# Mutations in a minibinder designed against gamma-glutamylcyclotransferase

Target, gamma-glutamylcyclotransferase from Burkholderiales (possibly a single domain): MNTPLFESFAARTPPVTHVFVYGTLRRGDDNDITRLLPAPRLVGHAHVAGTLHHLGAYPGIVLDGPGRVLGEVYAITPALEATLDEIECLYPERTDEYFKRAIDIDVQLPGGSIERVRCICYEYNRAWVGEAPVIASGDWVRDRHPDR

Starting minibinder, 93 residues: MSKRGRLKVARASRALEAKTGNEKVEELYYMIAEDEDFSDIVEKLVEVIEELRGLELSEEAKKALRNLIETAVKVAEDDGYEEEAEILRGYLN

The predicted pose of the binder on its target:
Amino acid sequence: MNTPLFESFAARTPPVTHVFVYGTLRRGDDNDITRLLPAPRLVGHAHVAGTLHHLGAYPGIVLDGPGRVLGEVYAITPALEATLDEIECLYPERTDEYFKRAIDIDVQLPGGSIERVRCICYEYNRAWVGEAPVIASGDWVRDRHPDR
Amino acid sequence: MSKRGRLKVARASRALEAKTGNEKVEELYYMIAEDEDFSDIVEKLVEVIEELRGLELSEEAKKALRNLIETAVKVAEDDGYEEEAEILRGYLN
């Protein structure tokens, strides 16, 4: 008997993309990405070559600089990507503060394996850095509030 | 303010500071970053508007100032600060 087990949901998955988040979007911070909808999926953690600056209310990465910046990589839908673009002031009206980049990141998965993933990263405009302090650890969530 | 509202106003204030280098704008930014009372932030924003009115601003600085005021109005409306919203709307006309 050809039982109808052919109704699979796998074929209707929306397109996914990946984002590297290192600042206010990180789990536990003010714009925690895991509280946004449609919900993202955590892929893993990564360090990215760059300098992390403390801008007062939020951080900014300058890519390819000295140092390492800790972040989280999420699989996201196009709808969530649009929300992130609004948060970073890229849409509907773009400012010059951040630039949307695509970068290849070595992501540490929960099982300990490494996968190279192409991710969106919102890079800070290096012309706006000025005298902003460097967060030497590269870890915004740990060092945004250095009170004990 | 809501956390997202504060971030929006902080980003708009940062952009104005980047375009002007003005000390009062920098003071305003840090009041927002430190989550001071919204009424105090609006009083400071009014002082900023009055000071910048006396200066020759680049077109980019003028746009950043208008964007900051519009952003603050929308945040005030969304978060229920109607007196502050009314004050700031007066600077958009």

The site comprised target loops bearing Asp30 and Leu55 to Tyr58, the helical residues Ile87, Glu88 and Trp128, and the strand residues Tyr98 and Tyr124. The binder engaged it mainly through helix 1, with support from helix 2. All structures were computer models, and effects on binding were predicted from them rather than measured. Each mutant was built on and compared with the incumbent, the best design up to that point.

## p.Arg11Tyr

Binder Arg11, in helix 1, packed against target Tyr58, Cys89 and Tyr98, hydrogen-bonded to the Ile87 backbone and formed a salt bridge with Glu88. The p.Arg11Tyr mutant was predicted to be a large step backward. No reliable binding mode emerged, plausibly because tyrosine lacks arginine's charge and flexible reach.

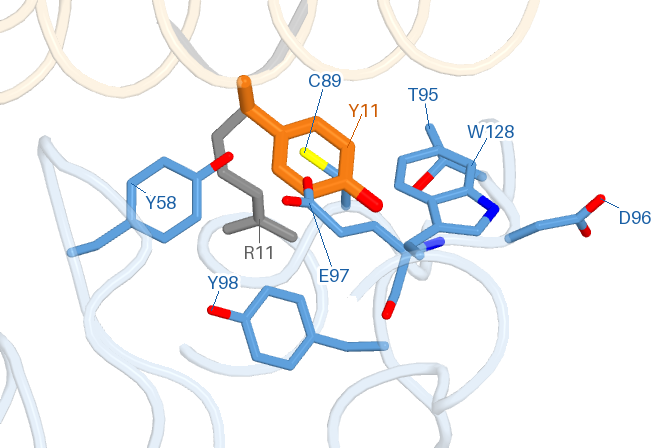
p.Arg11Tyr overlaid on the incumbent's pose, with the old side chain gray, the new one orange, and target residues including Tyr58, Cys89 and Tyr98 blue. In every panel, a dashed line is a polar contact in that particular model; the description keeps to bonds found in a majority of the models.

## p.Arg14Tyr and p.Ala15Trp

In helix 1, binder Arg14 hydrogen-bonded to target Tyr124 and the Trp128 backbone, while binder Ala15 rested against that tryptophan. Checked in silico, p.Arg14Tyr with p.Ala15Trp looked like a severe downgrade. The mutant could not be placed with confidence. Lost hydrogen bonds, crowding at target Trp128, or both may have been responsible.

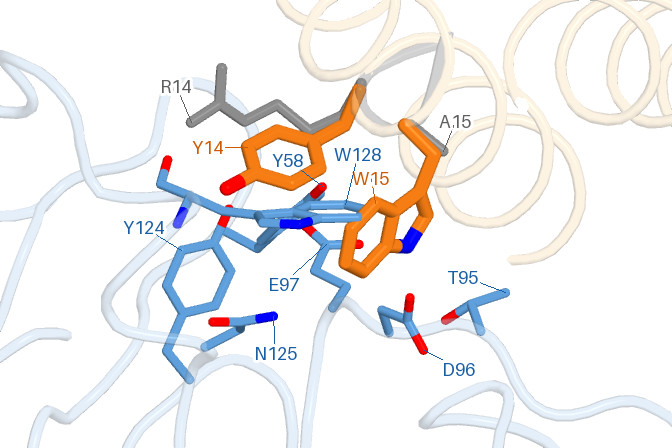
p.Arg14Tyr and p.Ala15Trp overlaid on the incumbent's pose, near target Tyr124 and Trp128.

## p.Arg11Val

This mutation put a short, branched residue in place of the binder arginine that reached target Ile87 and Glu88. In the model, p.Arg11Val seemed highly unfavorable to binding. No dependable complex resulted; valine presumably could neither span the distance nor supply the polar bonds.

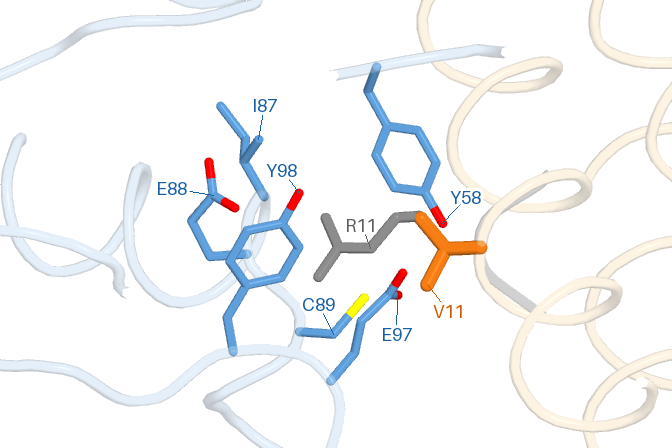
p.Arg11Val overlaid on the incumbent's pose, near target Tyr58, Ile87 and Glu88.

## p.Arg14Tyr

Binder Arg14, the hydrogen-bond partner of target Tyr124 and Trp128, was changed alone. Swapping in p.Arg14Tyr was predicted to leave a far weaker binder. Its placement was uncertain even with binder Ala15 intact, suggesting that tyrosine's hydroxyl could not stand in for arginine's donor-rich guanidinium group.

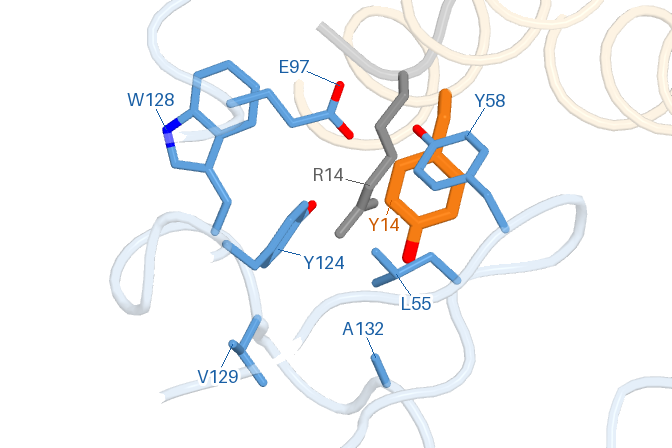
p.Arg14Tyr with target Tyr124, Trp128 and Val129.

## p.Arg6Pro

Binder Arg6, early in helix 1, formed a salt bridge with target Asp30. The modelled p.Arg6Pro mutant looked like a step backward. Proline made no persistent target contact, although binder Ser2 gained a hydrogen bond to the target's Asp30 backbone. Losing the charge pair probably outweighed that gain, and proline may also have strained the helix.

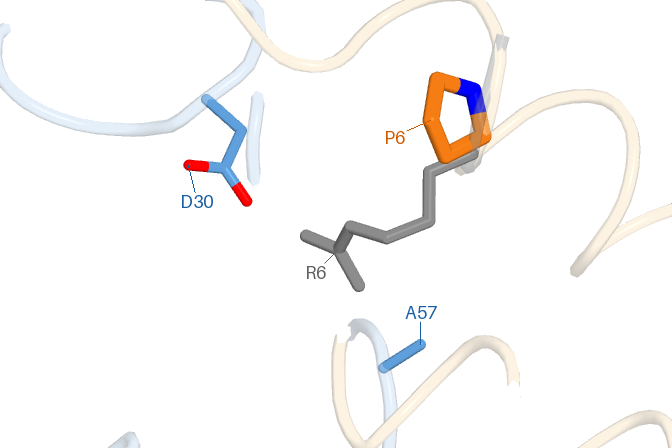
p.Arg6Pro with target Asp30 and Ala57.

## p.Lys3Tyr

Binder Lys3, near the start of helix 1, lay against target Asp30. Assessed computationally, p.Lys3Tyr appeared to be a downgrade. Tyrosine packed against the same aspartate, so the contacts did not explain the decline.

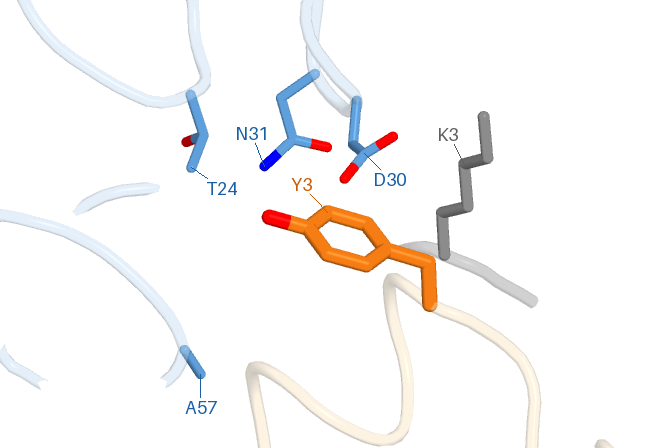
p.Lys3Tyr with target Thr24, Asp30 and Asn31.

## p.Arg11His

Histidine replaced binder Arg11, which lay against target Tyr58 and Tyr98 and paired with Glu88. Placed in the incumbent, p.Arg11His seemed strongly unfavorable to predicted binding. The models gave no trustworthy arrangement. Histidine can form hydrogen bonds, but it is shorter and mostly uncharged, which likely made it a poor partner for the glutamate.

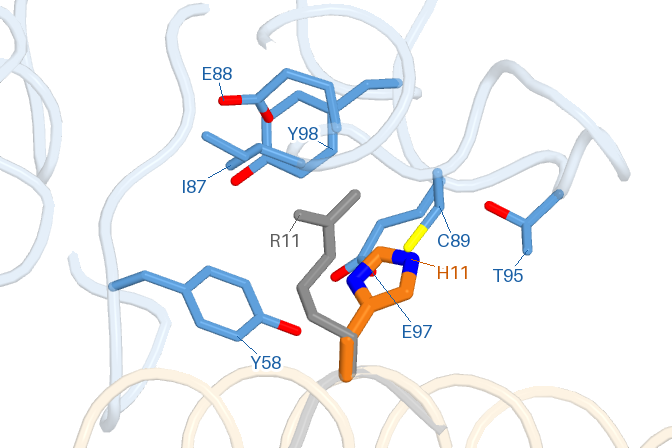
p.Arg11His overlaid on the incumbent's pose, near target Tyr58, Glu88 and Tyr98.

## p.Ala10Phe

Binder Ala10, in helix 1, only grazed target Ala57 and Tyr58. Introducing p.Ala10Phe was expected to weaken binding greatly. No convincing pose was found, perhaps because the gap beside this target loop could hold a methyl group but not an aromatic ring.

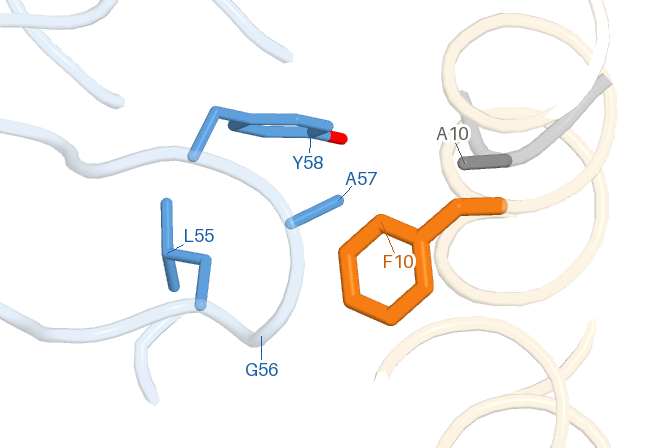
p.Ala10Phe with target Leu55, Gly56, Ala57 and Tyr58.

## p.Lys3Pro and p.Lys19Phe

At opposite ends of helix 1, binder Lys3 packed against target Asp30, and binder Lys19 brushed target Asp96 and Trp128. The mutant combining p.Lys3Pro and p.Lys19Phe was predicted to be an improvement and became the incumbent.

Binder Pro3 kept the contact with target Asp30, Phe19 settled against target Trp128, and Arg11 gained a hydrogen bond to target Tyr98. Phenylalanine may have suited the tryptophan's broad nonpolar face, and proline is generally tolerated at the start of a helix. Neither mutation was tested alone, so neither could be given the credit.

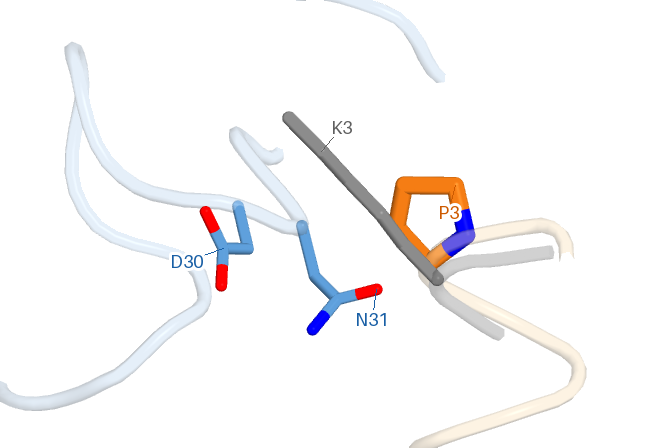
p.Lys3Pro with target Asp30 and Asn31.

## p.Arg11Tyr, repeated

Binder Arg11 now hydrogen-bonded to target Tyr98 in addition to its earlier contacts, including the Glu88 salt bridge. Checked in silico on this background, p.Arg11Tyr looked like a major downgrade. It again lacked a reliable pose, implying that the changes at the helix ends could not compensate for losing the central arginine.

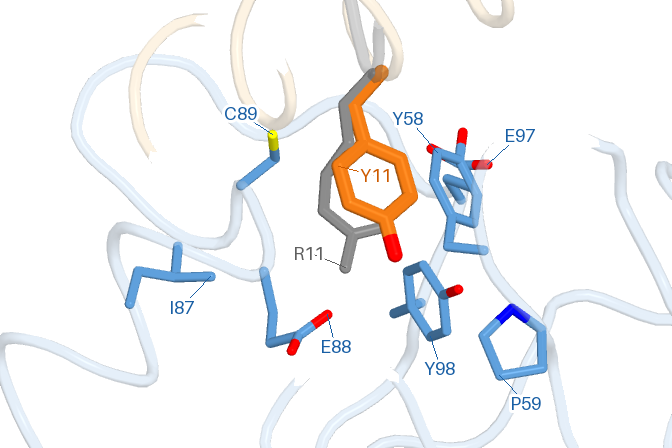
p.Arg11Tyr overlaid on the incumbent's pose, near target Ile87, Glu88 and Tyr98.

## p.Leu7Pro

Binder Leu7, in helix 1, packed against target Tyr58. The calculations suggested that p.Leu7Pro was very unfavorable to binding. The complex was left poorly defined. Proline probably gave up leucine's nonpolar packing and, lacking a backbone amide hydrogen, may have distorted the helix.

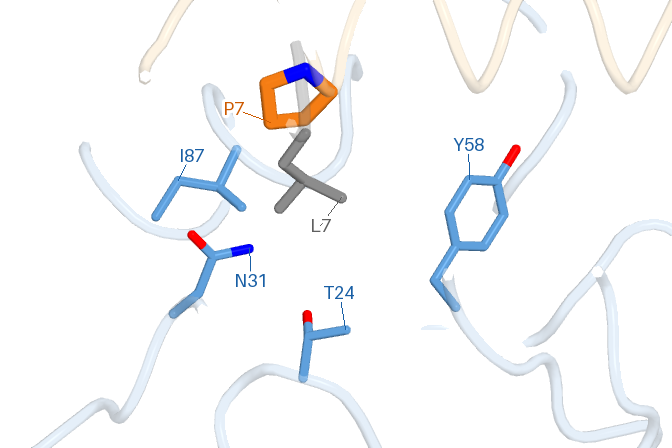
p.Leu7Pro with target Asn31, Tyr58 and Ile87.

## p.Arg6Lys and p.Ala10Gly

Binder Arg6 paired with target Asp30, while binder Ala10 made marginal contact with target Ala57 and Tyr58. Swapping in p.Arg6Lys and p.Ala10Gly was predicted to leave a much weaker binder.

The new lysine merely skimmed target Ala57, and the glycine target Tyr58. The Asp30 salt bridge disappeared, as did one between binder Arg4 and target Glu86. Lysine may have lacked the necessary reach, or glycine may have loosened the helix; their effects were not separated.

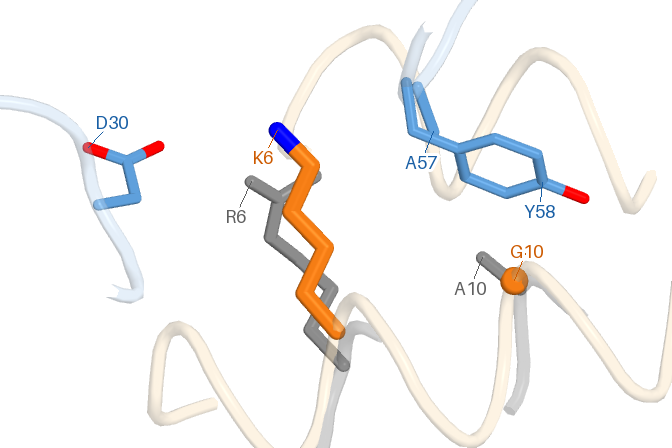
p.Arg6Lys and p.Ala10Gly with target Asp30, Ala57 and Tyr58.

## p.Leu7Ser

Serine replaced binder Leu7, the packing partner of target Tyr58. The p.Leu7Ser mutant looked like a large setback in the predictions. Serine hydrogen-bonded to target Asn31, but the Tyr58 packing was gone and binder Arg11 lost its hydrogen bond to target Tyr98. Together with the proline result, this suggested that position 7 needed nonpolar bulk.

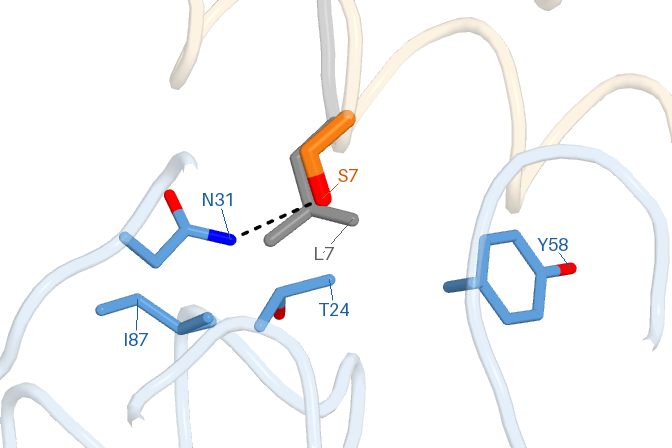
p.Leu7Ser with target Thr24, Asn31 and Tyr58.

## p.Ala10Phe and p.Arg11Lys

Binder Ala10 lightly touched target Ala57 and Tyr58, and binder Arg11 bonded to target Ile87, Glu88 and Tyr98. Checked in silico, p.Ala10Phe with p.Arg11Lys looked like a steep downgrade. No credible pose emerged. Because p.Ala10Phe alone had done the same to the starting design, lysine's own effect remained unknown.

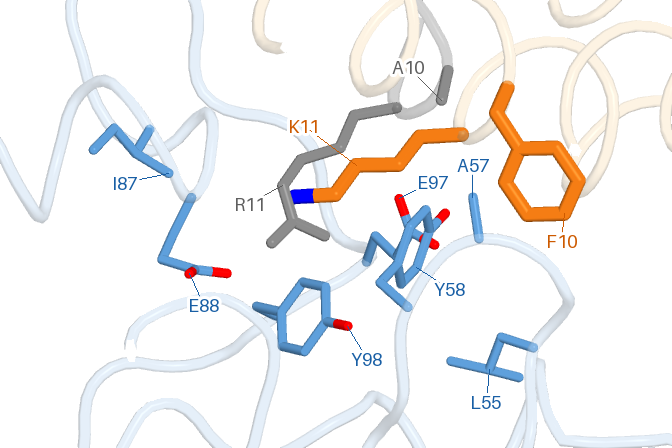
p.Ala10Phe and p.Arg11Lys with target Ala57, Tyr58 and Glu88.

## p.Tyr29Arg

Binder Tyr29, in helix 2, hydrogen-bonded to the backbone of target Leu55 and Ala57 and leaned against the latter. Placed in the incumbent, p.Tyr29Arg seemed favorable to predicted binding, and it was carried forward.

Arginine retained only the bond to target Leu55. Elsewhere, binder Ala10 now packed against target Tyr58 and binder Glu34 formed a salt bridge with target Arg148, while binder Arg11 lost its hydrogen bond to target Tyr98. The benefit may therefore have come from a subtle reseating of the binder.

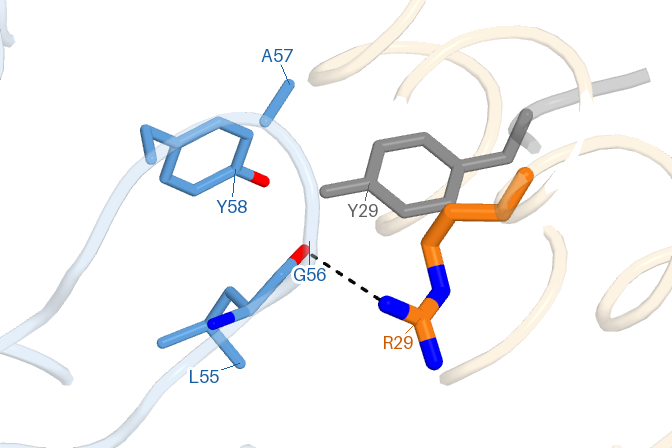
p.Tyr29Arg with target Leu55, Gly56 and Ala57.

## p.Arg6Tyr

Binder Arg6 still held its salt bridge with target Asp30. Introducing p.Arg6Tyr was predicted to leave a far weaker binder. Tyrosine packed against target Ala57 instead. Every mutant altered at this position lost the salt bridge and fared worse, pointing to that charge pair as an anchor.

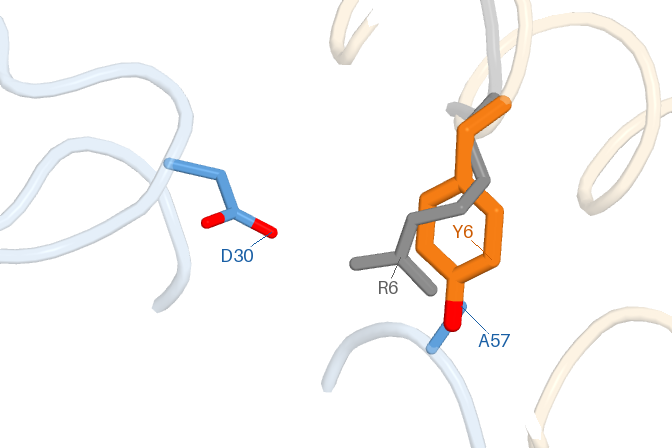
p.Arg6Tyr with target Asp30 and Ala57.

## p.Ala18Val

Binder Ala18, late in helix 1, rested against target Trp128. The modelled p.Ala18Val mutant looked like an improvement and was kept. Valine preserved that contact, and binder Arg14 gained a hydrogen bond to the target's Val129 backbone. The larger nonpolar side chain probably covered the tryptophan more fully.

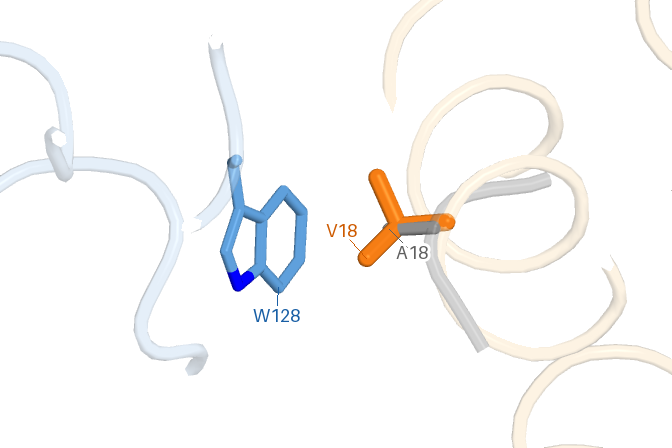
p.Ala18Val with target Trp128.

## The resulting design

The best design carried p.Lys3Pro, p.Ala18Val, p.Lys19Phe and p.Tyr29Arg. It was predicted to be far better than the start, and its interface was modelled with confidence.

Final sequence: MSPRGRLKVARASRALEVFTGNEKVEELRYMIAEDEDFSDIVEKLVEVIEELRGLELSEEAKKALRNLIETAVKVAEDDGYEEEAEILRGYLN

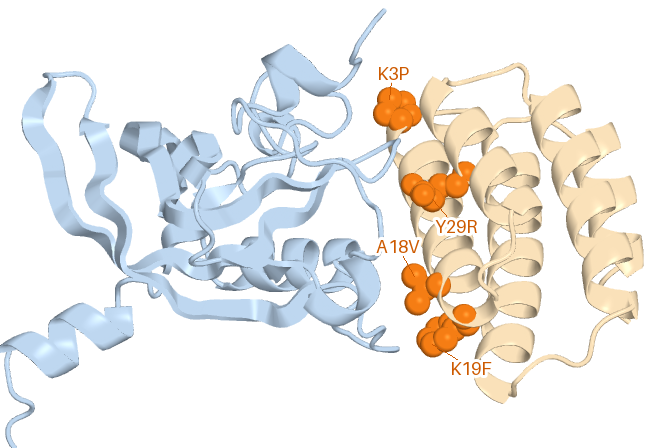
The final complex, with the target pale blue, the binder pale orange and the side chains that differ from the start as orange spheres.

The predictions favored a helix anchored by arginines: binder Arg6 paired with target Asp30, Arg11 with target Glu88 and the Ile87 backbone, and Arg14 with target Tyr124 and the backbone of Trp128 and Val129. Between these anchors, they favored binder Leu7 and a small Ala10 against target Tyr58. A nonpolar patch of binder Ala15, Val18 and Phe19 covered target Trp128, although Phe19 was assessed only together with Pro3. In helix 2, arginine was preferred to tyrosine at position 29, facing the target's Leu55 backbone.

The predictions argued against replacing the anchoring arginines with uncharged residues, and against giving the binder tyrosine at position 3, proline at 6 or 7, serine at 7, or a bulky ring at 10.